Student: The target is a bacterial ricin B lectin domain-containing protein.

Target sequence: MGVYIIEYGQDTNFVLAVQDQMLGSSVVIKNKKGLAPRYAFWDVDFDSGVISLNSSGGGIAIGATPIAAESYAKLALRQDAIHFDFFLHPGYLMVDVNPPLCLDVKDRRIADGTPTWLYPYNGSPAQQWNLIPLRNLNAFE

Starting nanobody: QLQLVESGGGLVQAGGSMRLSCAASRNIDNFIMGWHRQAPGKQRELVAKIGLTTIYYADSVKGRFTISRDNTKNTVYLQMNSLKVEDTAVYYCAALDQDEAKFYWGQGTQVTVSS

The predicted pose of the binder on its target:
Amino acid sequence: MGVYIIEYGQDTNFVLAVQDQMLGSSVVIKNKKGLAPRYAFWDVDFDSGVISLNSSGGGIAIGATPIAAESYAKLALRQDAIHFDFFLHPGYLMVDVNPPLCLDVKDRRIADGTPTWLYPYNGSPAQQWNLIPLRNLNAFE
Amino acid sequence: QLQLVESGGGLVQAGGSMRLSCAASRNIDNFIMGWHRQAPGKQRELVAKIGLTTIYYADSVKGRFTISRDNTKNTVYLQMNSLKVEDTAVYYCAALDQDEAKFYWGQGTQVTVSS
């Protein structure tokens, strides 16, 4: 398990982030320039598939209730987190249900605070994410 | 950099068995390893993966296929039993570097199941 930023594949100036660090907070995209690490650094456990907010110390993670199409991604307790699959379709944050879902940017709107949600996998770049390890980061610029 | 080389593919009759091997060019202790396959005219699909704490099988192969790893030999295996014609595909070894979040693919090995 390591610490990452998660860049939106369609526009790498935007990263997966939260509006605030509290349970129930929306998981959104935000422009990475000037963004504080406490909102955008994620612990990724590739084996379990849990993606936790690094500033939470591992207790708070990306969830959705229910695990269904069009459910918004929000911060949840780790025991209620989404278990993403990284092997089913590399480059996508997949949820292995039938039909398969993935983490998606609502309406493909590239702007600060645009929510993410679970949406049917379509293979497009608009659903792709780049996981960048902290040691490979340039400082947020 | 990781190189993956598959071996063990070939022609087999339905109901038969075959074992695929994937040799990695370096230590795989911190990798999630797995197999995908692609049948003619179909999209590549995940067959099995083996991580630190988990093993996954696609529904179509559960009970027939077994994934295993020998980290001392940097090798991953796929034992395929009770083969069906629909198992015919190119099988690709895959590796996920959990430190770099990088995916690596082998060149593939053909498995052909004849009736």
């Amino acid at each position: 398990m390591g610490v990452y930023i998660i860049e939106y594949g369609q526009d790498t100036n935007f990263v997966l982030a939260v509006q605030d660090q509290m349970l129930g907070s929306s998981v959104v995209i935000k422009n990475k320039k000037g963004l504080a690490p406490r909102y955008a650094f994620w612990d990724v456990d590739f084996d379990s598939g849990v993606i936790s907010l690094n500033s939470s110390g591992g207790g708070i993670a990306i969830g959705a209730t229910p695990i269904a199409a069009e459910s918004y991604a929000k911060l949840a307790l780790r025991q209620d987190a989404i278990h993403f699959d990284f092997f089913l379709h590399p480059g996508y944050l997949m949820v292995d249900v039938n039909p398969p879902l993935c983490l998606d940017v609502k309406d493909r709107r590239i702007a600060d605070g645009t929510p993410t949600w679970l949406y049917p996998y379509n293979g497009s770049p608009a659903q792709q994410w780049n996981l960048i390890p902290l040691r490979n980061l340039n400082a947020f610029e | 950099q990781l190189q993956l080389v598959e071996s063990g593919g070939g022609l087999v009759q339905a109901g038969g068995s075959m074992r695929l091997s994937c040799a990695a060019s370096r230590n795989i202790d911190n990798f999630i390893m797995g197999w995908h396959r692609q049948a003619p005219g179909k999209q590549r699909e995940l067959v099995a993966k083996i991580g630190l704490t988990t093993i996954y099988y696609a529904d179509s192969v559960k009970g027939r296929f077994t994934i295993s790893r020998d980290n001392t030999k940097n090798t991953v295996y796929l034992q395929m039993n009770s083969l069906k014609v629909e198992d015919t595909a190119v099988y690709y070894c895959a590796a996920l570097d959990q430190d770099e979040a990088k995916f690596y693919w082998g060149q593939g090995t053909q498995v052909t199941v004849s009736s």

All structures and binding outcomes here are computed, not measured.

The first trial is p.Gly34Val in the binder's CDR1, numbering sequentially along the chain. What happens?

Tutor: It is predicted to be severely damaging. Gly34 only grazes target Phe87, and the valine variant cannot be placed reliably on the target. Glycine has no side chain, so it may leave room that this ring needs. The starting nanobody remains the template, the best design so far, on which each change is made.

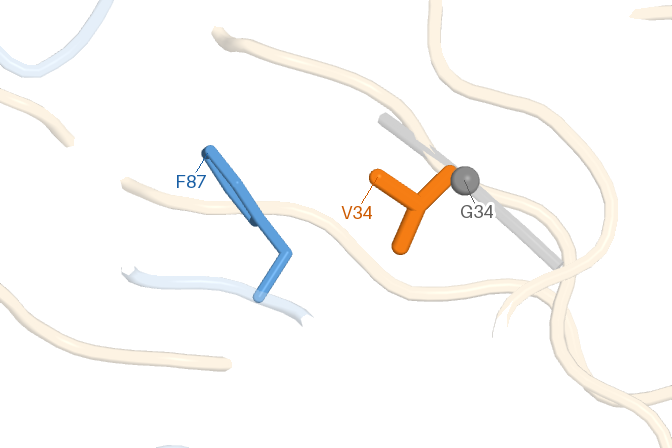
Binder change p.Gly34Val beside target Phe87, with the old side chain gray, the new one orange and the target blue. These views use one predicted model apiece and draw its polar contacts as dashes; only those that persist from model to model count as bonds in the text.

Student: And its neighbour, with p.Met33Trp?

Tutor: That comes out behind in the prediction. Met33 also has only marginal contact with target Phe87, and tryptophan yields no trustworthy complex. The bulky indole might disturb the nanobody's own packing, but the contacts don't settle it.

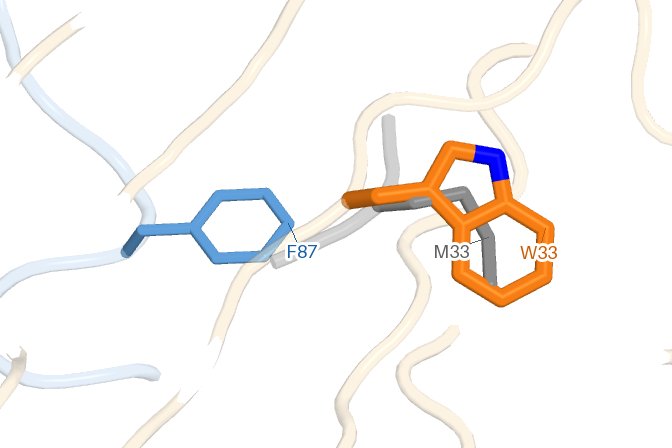
Binder change p.Met33Trp, with target Phe87.

Student: What does p.Ala101Lys do in CDR3?

Tutor: It comes out far behind the template. Ala101 rests against target Phe46 and Leu131, whereas lysine leaves the binding arrangement uncertain. A long, charged side chain probably fits poorly where a methyl group meets hydrophobic surface.

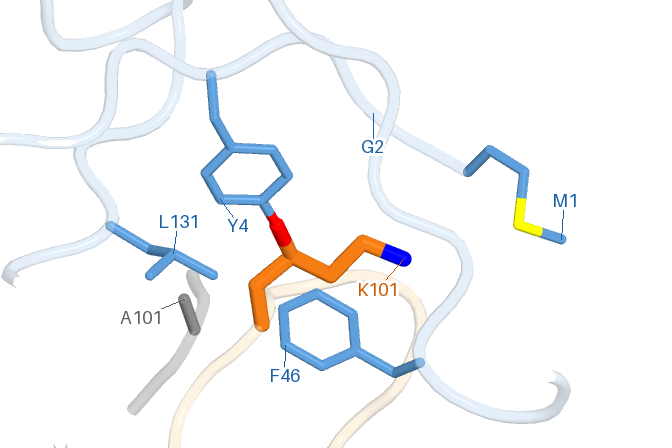
Binder change p.Ala101Lys, with target Tyr4, Phe46 and Leu131 among the residues drawn.

Student: How about p.Leu52Ile in CDR2?

Tutor: It is predicted to be tolerated, without a gain, so the template keeps leucine. The backbone of Leu52 hydrogen-bonds to target Asp47, while isoleucine merely brushes that residue. This particular bond seems dispensable.

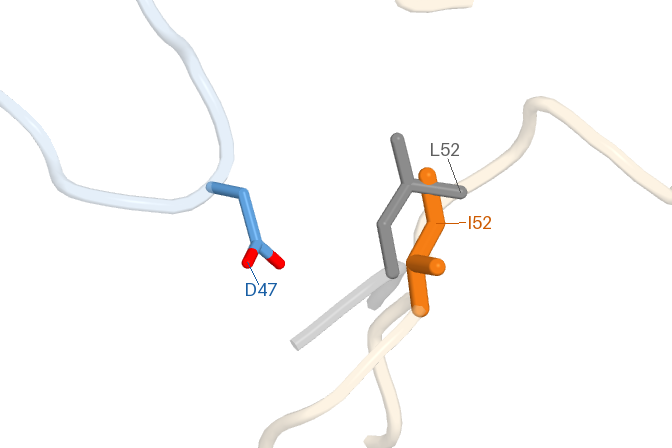
Binder change p.Leu52Ile, with target Asp47.

Student: And p.Tyr56Phe, also in CDR2?

Tutor: The prediction puts it about level, and it isn't kept. Either ring only skims target Asp96, suggesting that the tyrosine hydroxyl adds little.

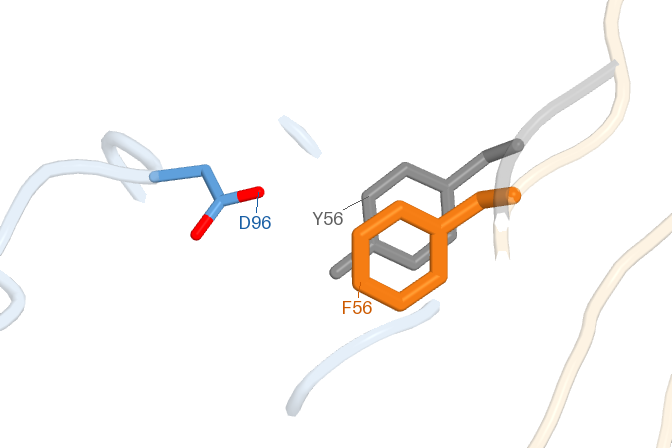
Binder change p.Tyr56Phe, with target Asp96.

Student: What about an aromatic ring at binder position 52, p.Leu52Phe?

Tutor: This is predicted to be tolerated too, leaving the template as it is. Phe52 retains the backbone hydrogen bond to target Asp47, although binder Thr53 loses its own backbone bond to that residue. With leucine, isoleucine and phenylalanine faring alike, the shape of this hydrophobic side chain appears to matter little.

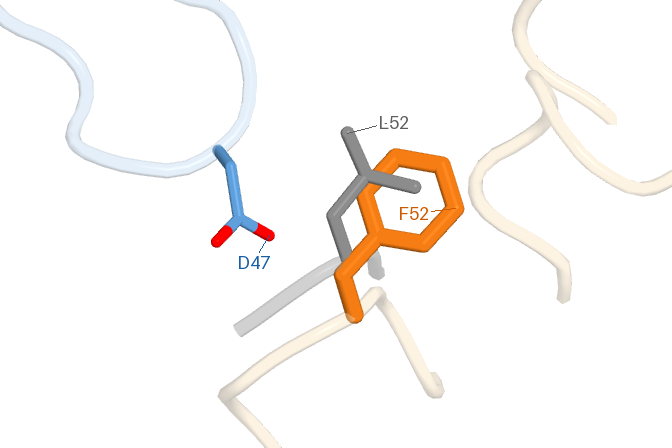
Binder change p.Leu52Phe, with target Asp47.

Student: How does p.Leu96Tyr fare in CDR3?

Tutor: It falls far behind in the prediction. Leu96 lies against both Phe46 and Phe87 of the target, and no dependable arrangement emerges with tyrosine. Leucine suits those nonpolar rings, and a longer, rigid side chain with a polar tip may crowd them.

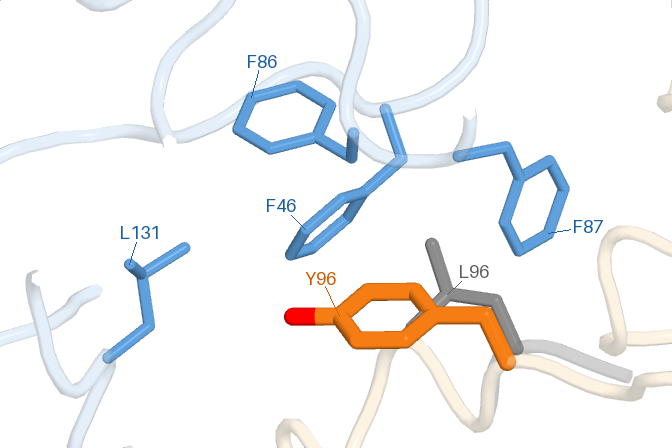
Binder change p.Leu96Tyr, with target Phe46, Phe86, Phe87 and Leu131.

Student: What follows from p.Lys49Phe in CDR2?

Tutor: The change is predicted to be damaging. Lys49 does two jobs, forming a salt bridge with target Asp85 and leaning on target Phe87. Phenylalanine cannot supply the charge, which is a plausible cause, though the variant's placement is too uncertain to describe new contacts.

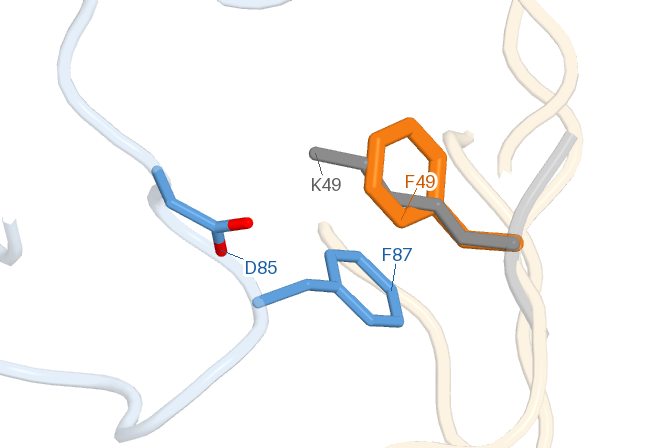
Binder change p.Lys49Phe, with target Asp85 and Phe87.

Student: And p.Gln98Met in CDR3?

Tutor: It comes out far ahead in the prediction, and Met98 enters the template. Both residues hydrogen-bond through their backbone to target Tyr4 and sit against target Phe46, while binder Ala101 loses contact with target Leu131. The contacts alone therefore don't explain the gain. My inference is that methionine's flexible, nonpolar side chain suits the Phe46 ring better than a polar amide, which is costly to withdraw from water.

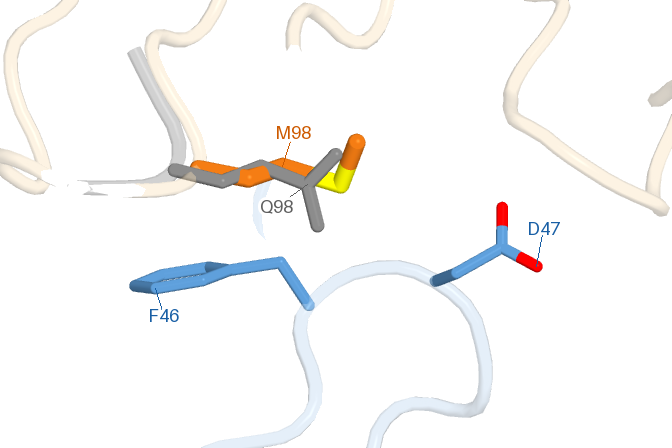
Binder change p.Gln98Met, with target Phe46 and Asp47.

Student: With Met98 in place, what does p.Phe103Val do in CDR3?

Tutor: It is predicted to be strongly damaging. Phe103 meets target Phe87 and Pro90, but the shorter valine reaches only Pro90. Elsewhere, binder Leu52 loses the packing against target Asp47 that it has in this template. Losing the contact between aromatic rings is probably the main cost.

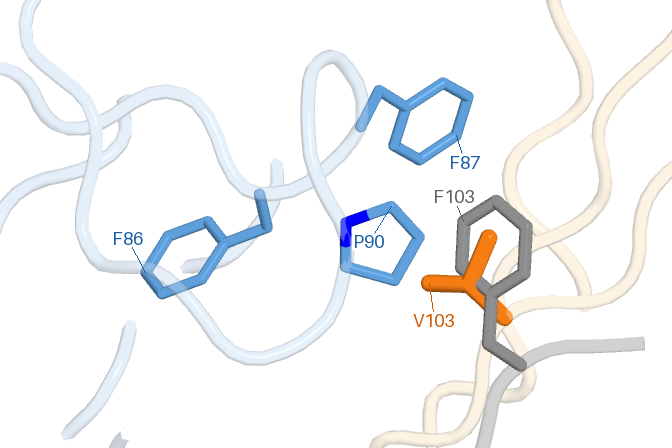
Binder change p.Phe103Val, with target Phe86, Phe87 and Pro90.

Student: What about p.Thr53Leu in CDR2?

Tutor: That variant comes out far behind as well. Thr53 hydrogen-bonds to target Asp47 through both backbone and side chain. Leucine keeps only the backbone bond, and binder Leu52 again stops nestling against Asp47. The carboxylate likely prefers a hydroxyl partner to a larger hydrocarbon group.

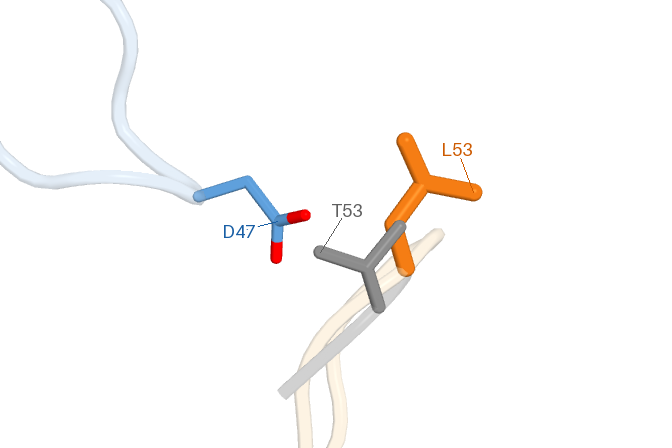
Binder change p.Thr53Leu, with target Asp47.

Student: How does p.Ile32Val in CDR1 compare?

Tutor: The prediction places it behind the template. Ile32 spans target Phe46 and Phe87, while valine, one carbon smaller, holds only Phe87. That extra reach seems to let one side chain serve both rings.

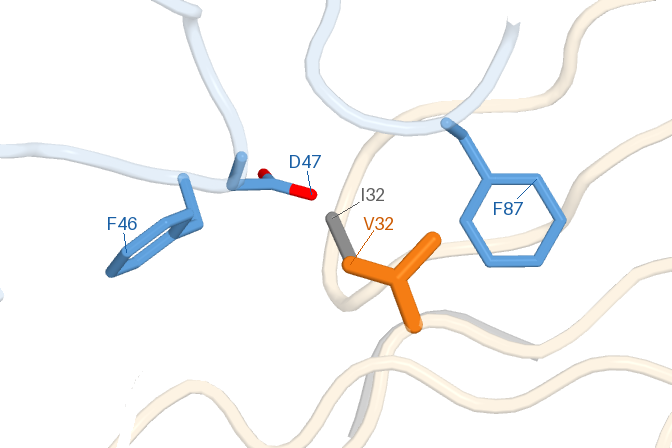
Binder change p.Ile32Val, with target Phe46, Asp47 and Phe87.

Student: What happens with p.Tyr56Phe on the Met98 template?

Tutor: Once more it comes out about even and isn't carried forward. Contact with target Asp96 is faint with or without the hydroxyl, just as in the starting nanobody.

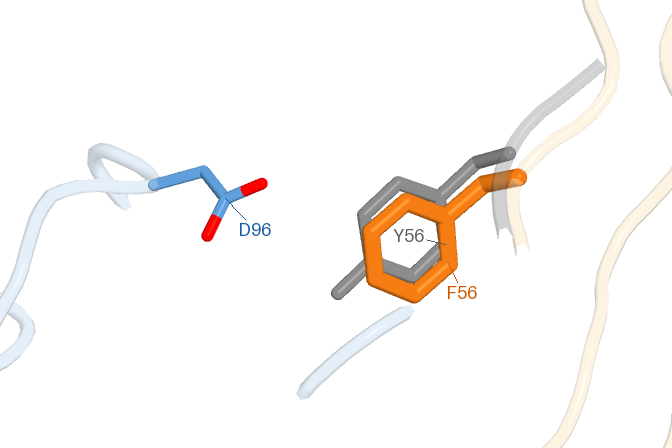
Binder change p.Tyr56Phe on the Met98 template, with target Asp96.

Student: And p.Met98Trp?

Tutor: It is predicted to be highly damaging, so methionine stays. Tryptophan preserves the backbone bond to target Tyr4 and the contact with target Phe46, and also reaches target Met1 and Asp47. However, binder Asp99 loses its backbone bond to Tyr4, and binder Leu52 its packing against Asp47. The large ring may displace its neighbours, so touching more of the target need not mean fitting better.

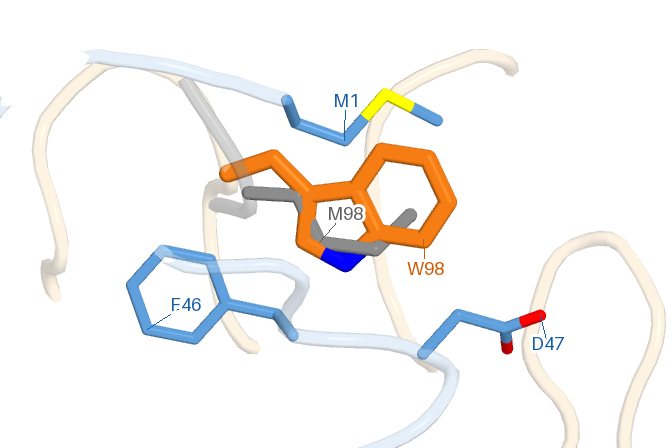
Binder change p.Met98Trp, with target Met1, Phe46 and Asp47.

Student: What does adding a hydroxyl with p.Phe103Tyr do?

Tutor: It comes out behind in the prediction, though by less than valine. Tyrosine stays against target Pro90, gains contact with target Phe86 and hydrogen-bonds to that residue's backbone, but gives up target Phe87. Both replacements at this position lose Phe87, which suggests that this contact is worth more than the new ones.

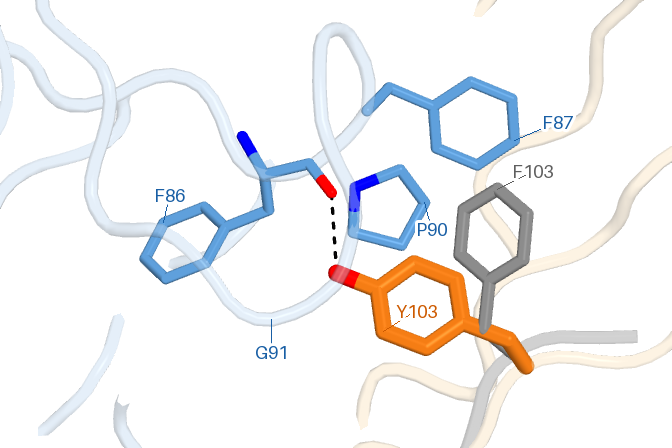
Binder change p.Phe103Tyr, with target Phe86, Phe87, Pro90 and Gly91.

Student: How does p.Tyr56Lys fare?

Tutor: It is predicted to be advantageous, and Lys56 joins the template. Where tyrosine hardly meets target Asp96, lysine forms salt bridges with both Asp85 and Asp96 of the target. A flexible, positively charged side chain appears to exploit an acidic patch that neither aromatic residue uses well.

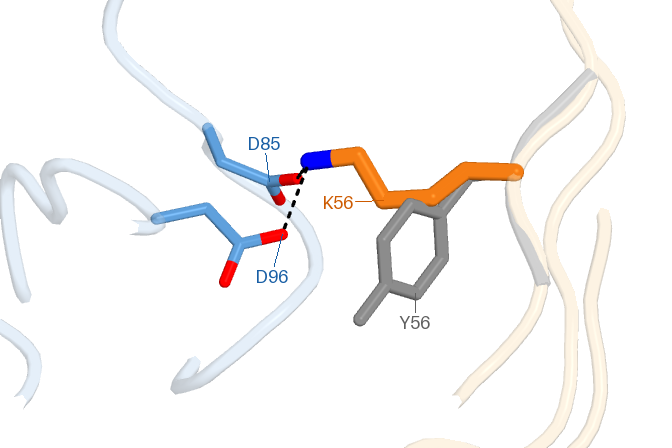
Binder change p.Tyr56Lys, with target Asp85 and Asp96.

Student: Which design is best overall?

Tutor: The one carrying p.Gln98Met and p.Tyr56Lys. It comes out far ahead of the starting nanobody in the prediction, and its interface is modelled with confidence.

Final sequence: QLQLVESGGGLVQAGGSMRLSCAASRNIDNFIMGWHRQAPGKQRELVAKIGLTTIKYADSVKGRFTISRDNTKNTVYLQMNSLKVEDTAVYYCAALDMDEAKFYWGQGTQVTVSS

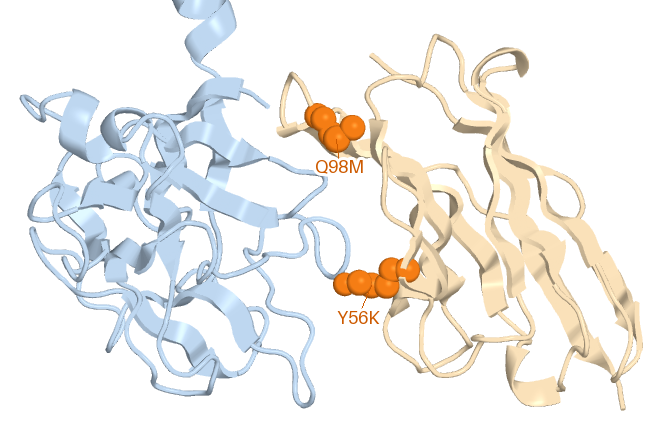
The whole final complex, with the target pale blue, the binder pale orange and the changed binder side chains, Lys56 and Met98, as orange spheres.

Student: So what does this target want from a binder?

Tutor: The predictions favor closely fitted nonpolar side chains around target Phe46 and Phe87. In the binder, Ile32 and Leu96 bridge both rings, Phe103 meets Phe87, and Met98 and the small Ala101 lie against Phe46. Gly34 probably leaves room for Phe87, which binder His36, Leu46 and Ala94 also contact, though those three are untested.

At the target's acidic residues, the predictions favor complementary polar groups: binder Lys49 for target Asp85, binder Lys56 for target Asp85 and Asp96, and the hydroxyl of binder Thr53 for target Asp47. Binder position 52 is more forgiving, at least among the hydrophobic residues tried.

They disfavor extra bulk at binder positions 33, 34 and 96, tryptophan at 98, lysine at 101, a shorter side chain at 32, valine or tyrosine at 103, and hydrophobic replacements at 49 and 53. Positive charge is expected to help where it meets the target's carboxylates, and hydrophobic surface where it fits the target's rings without crowding them.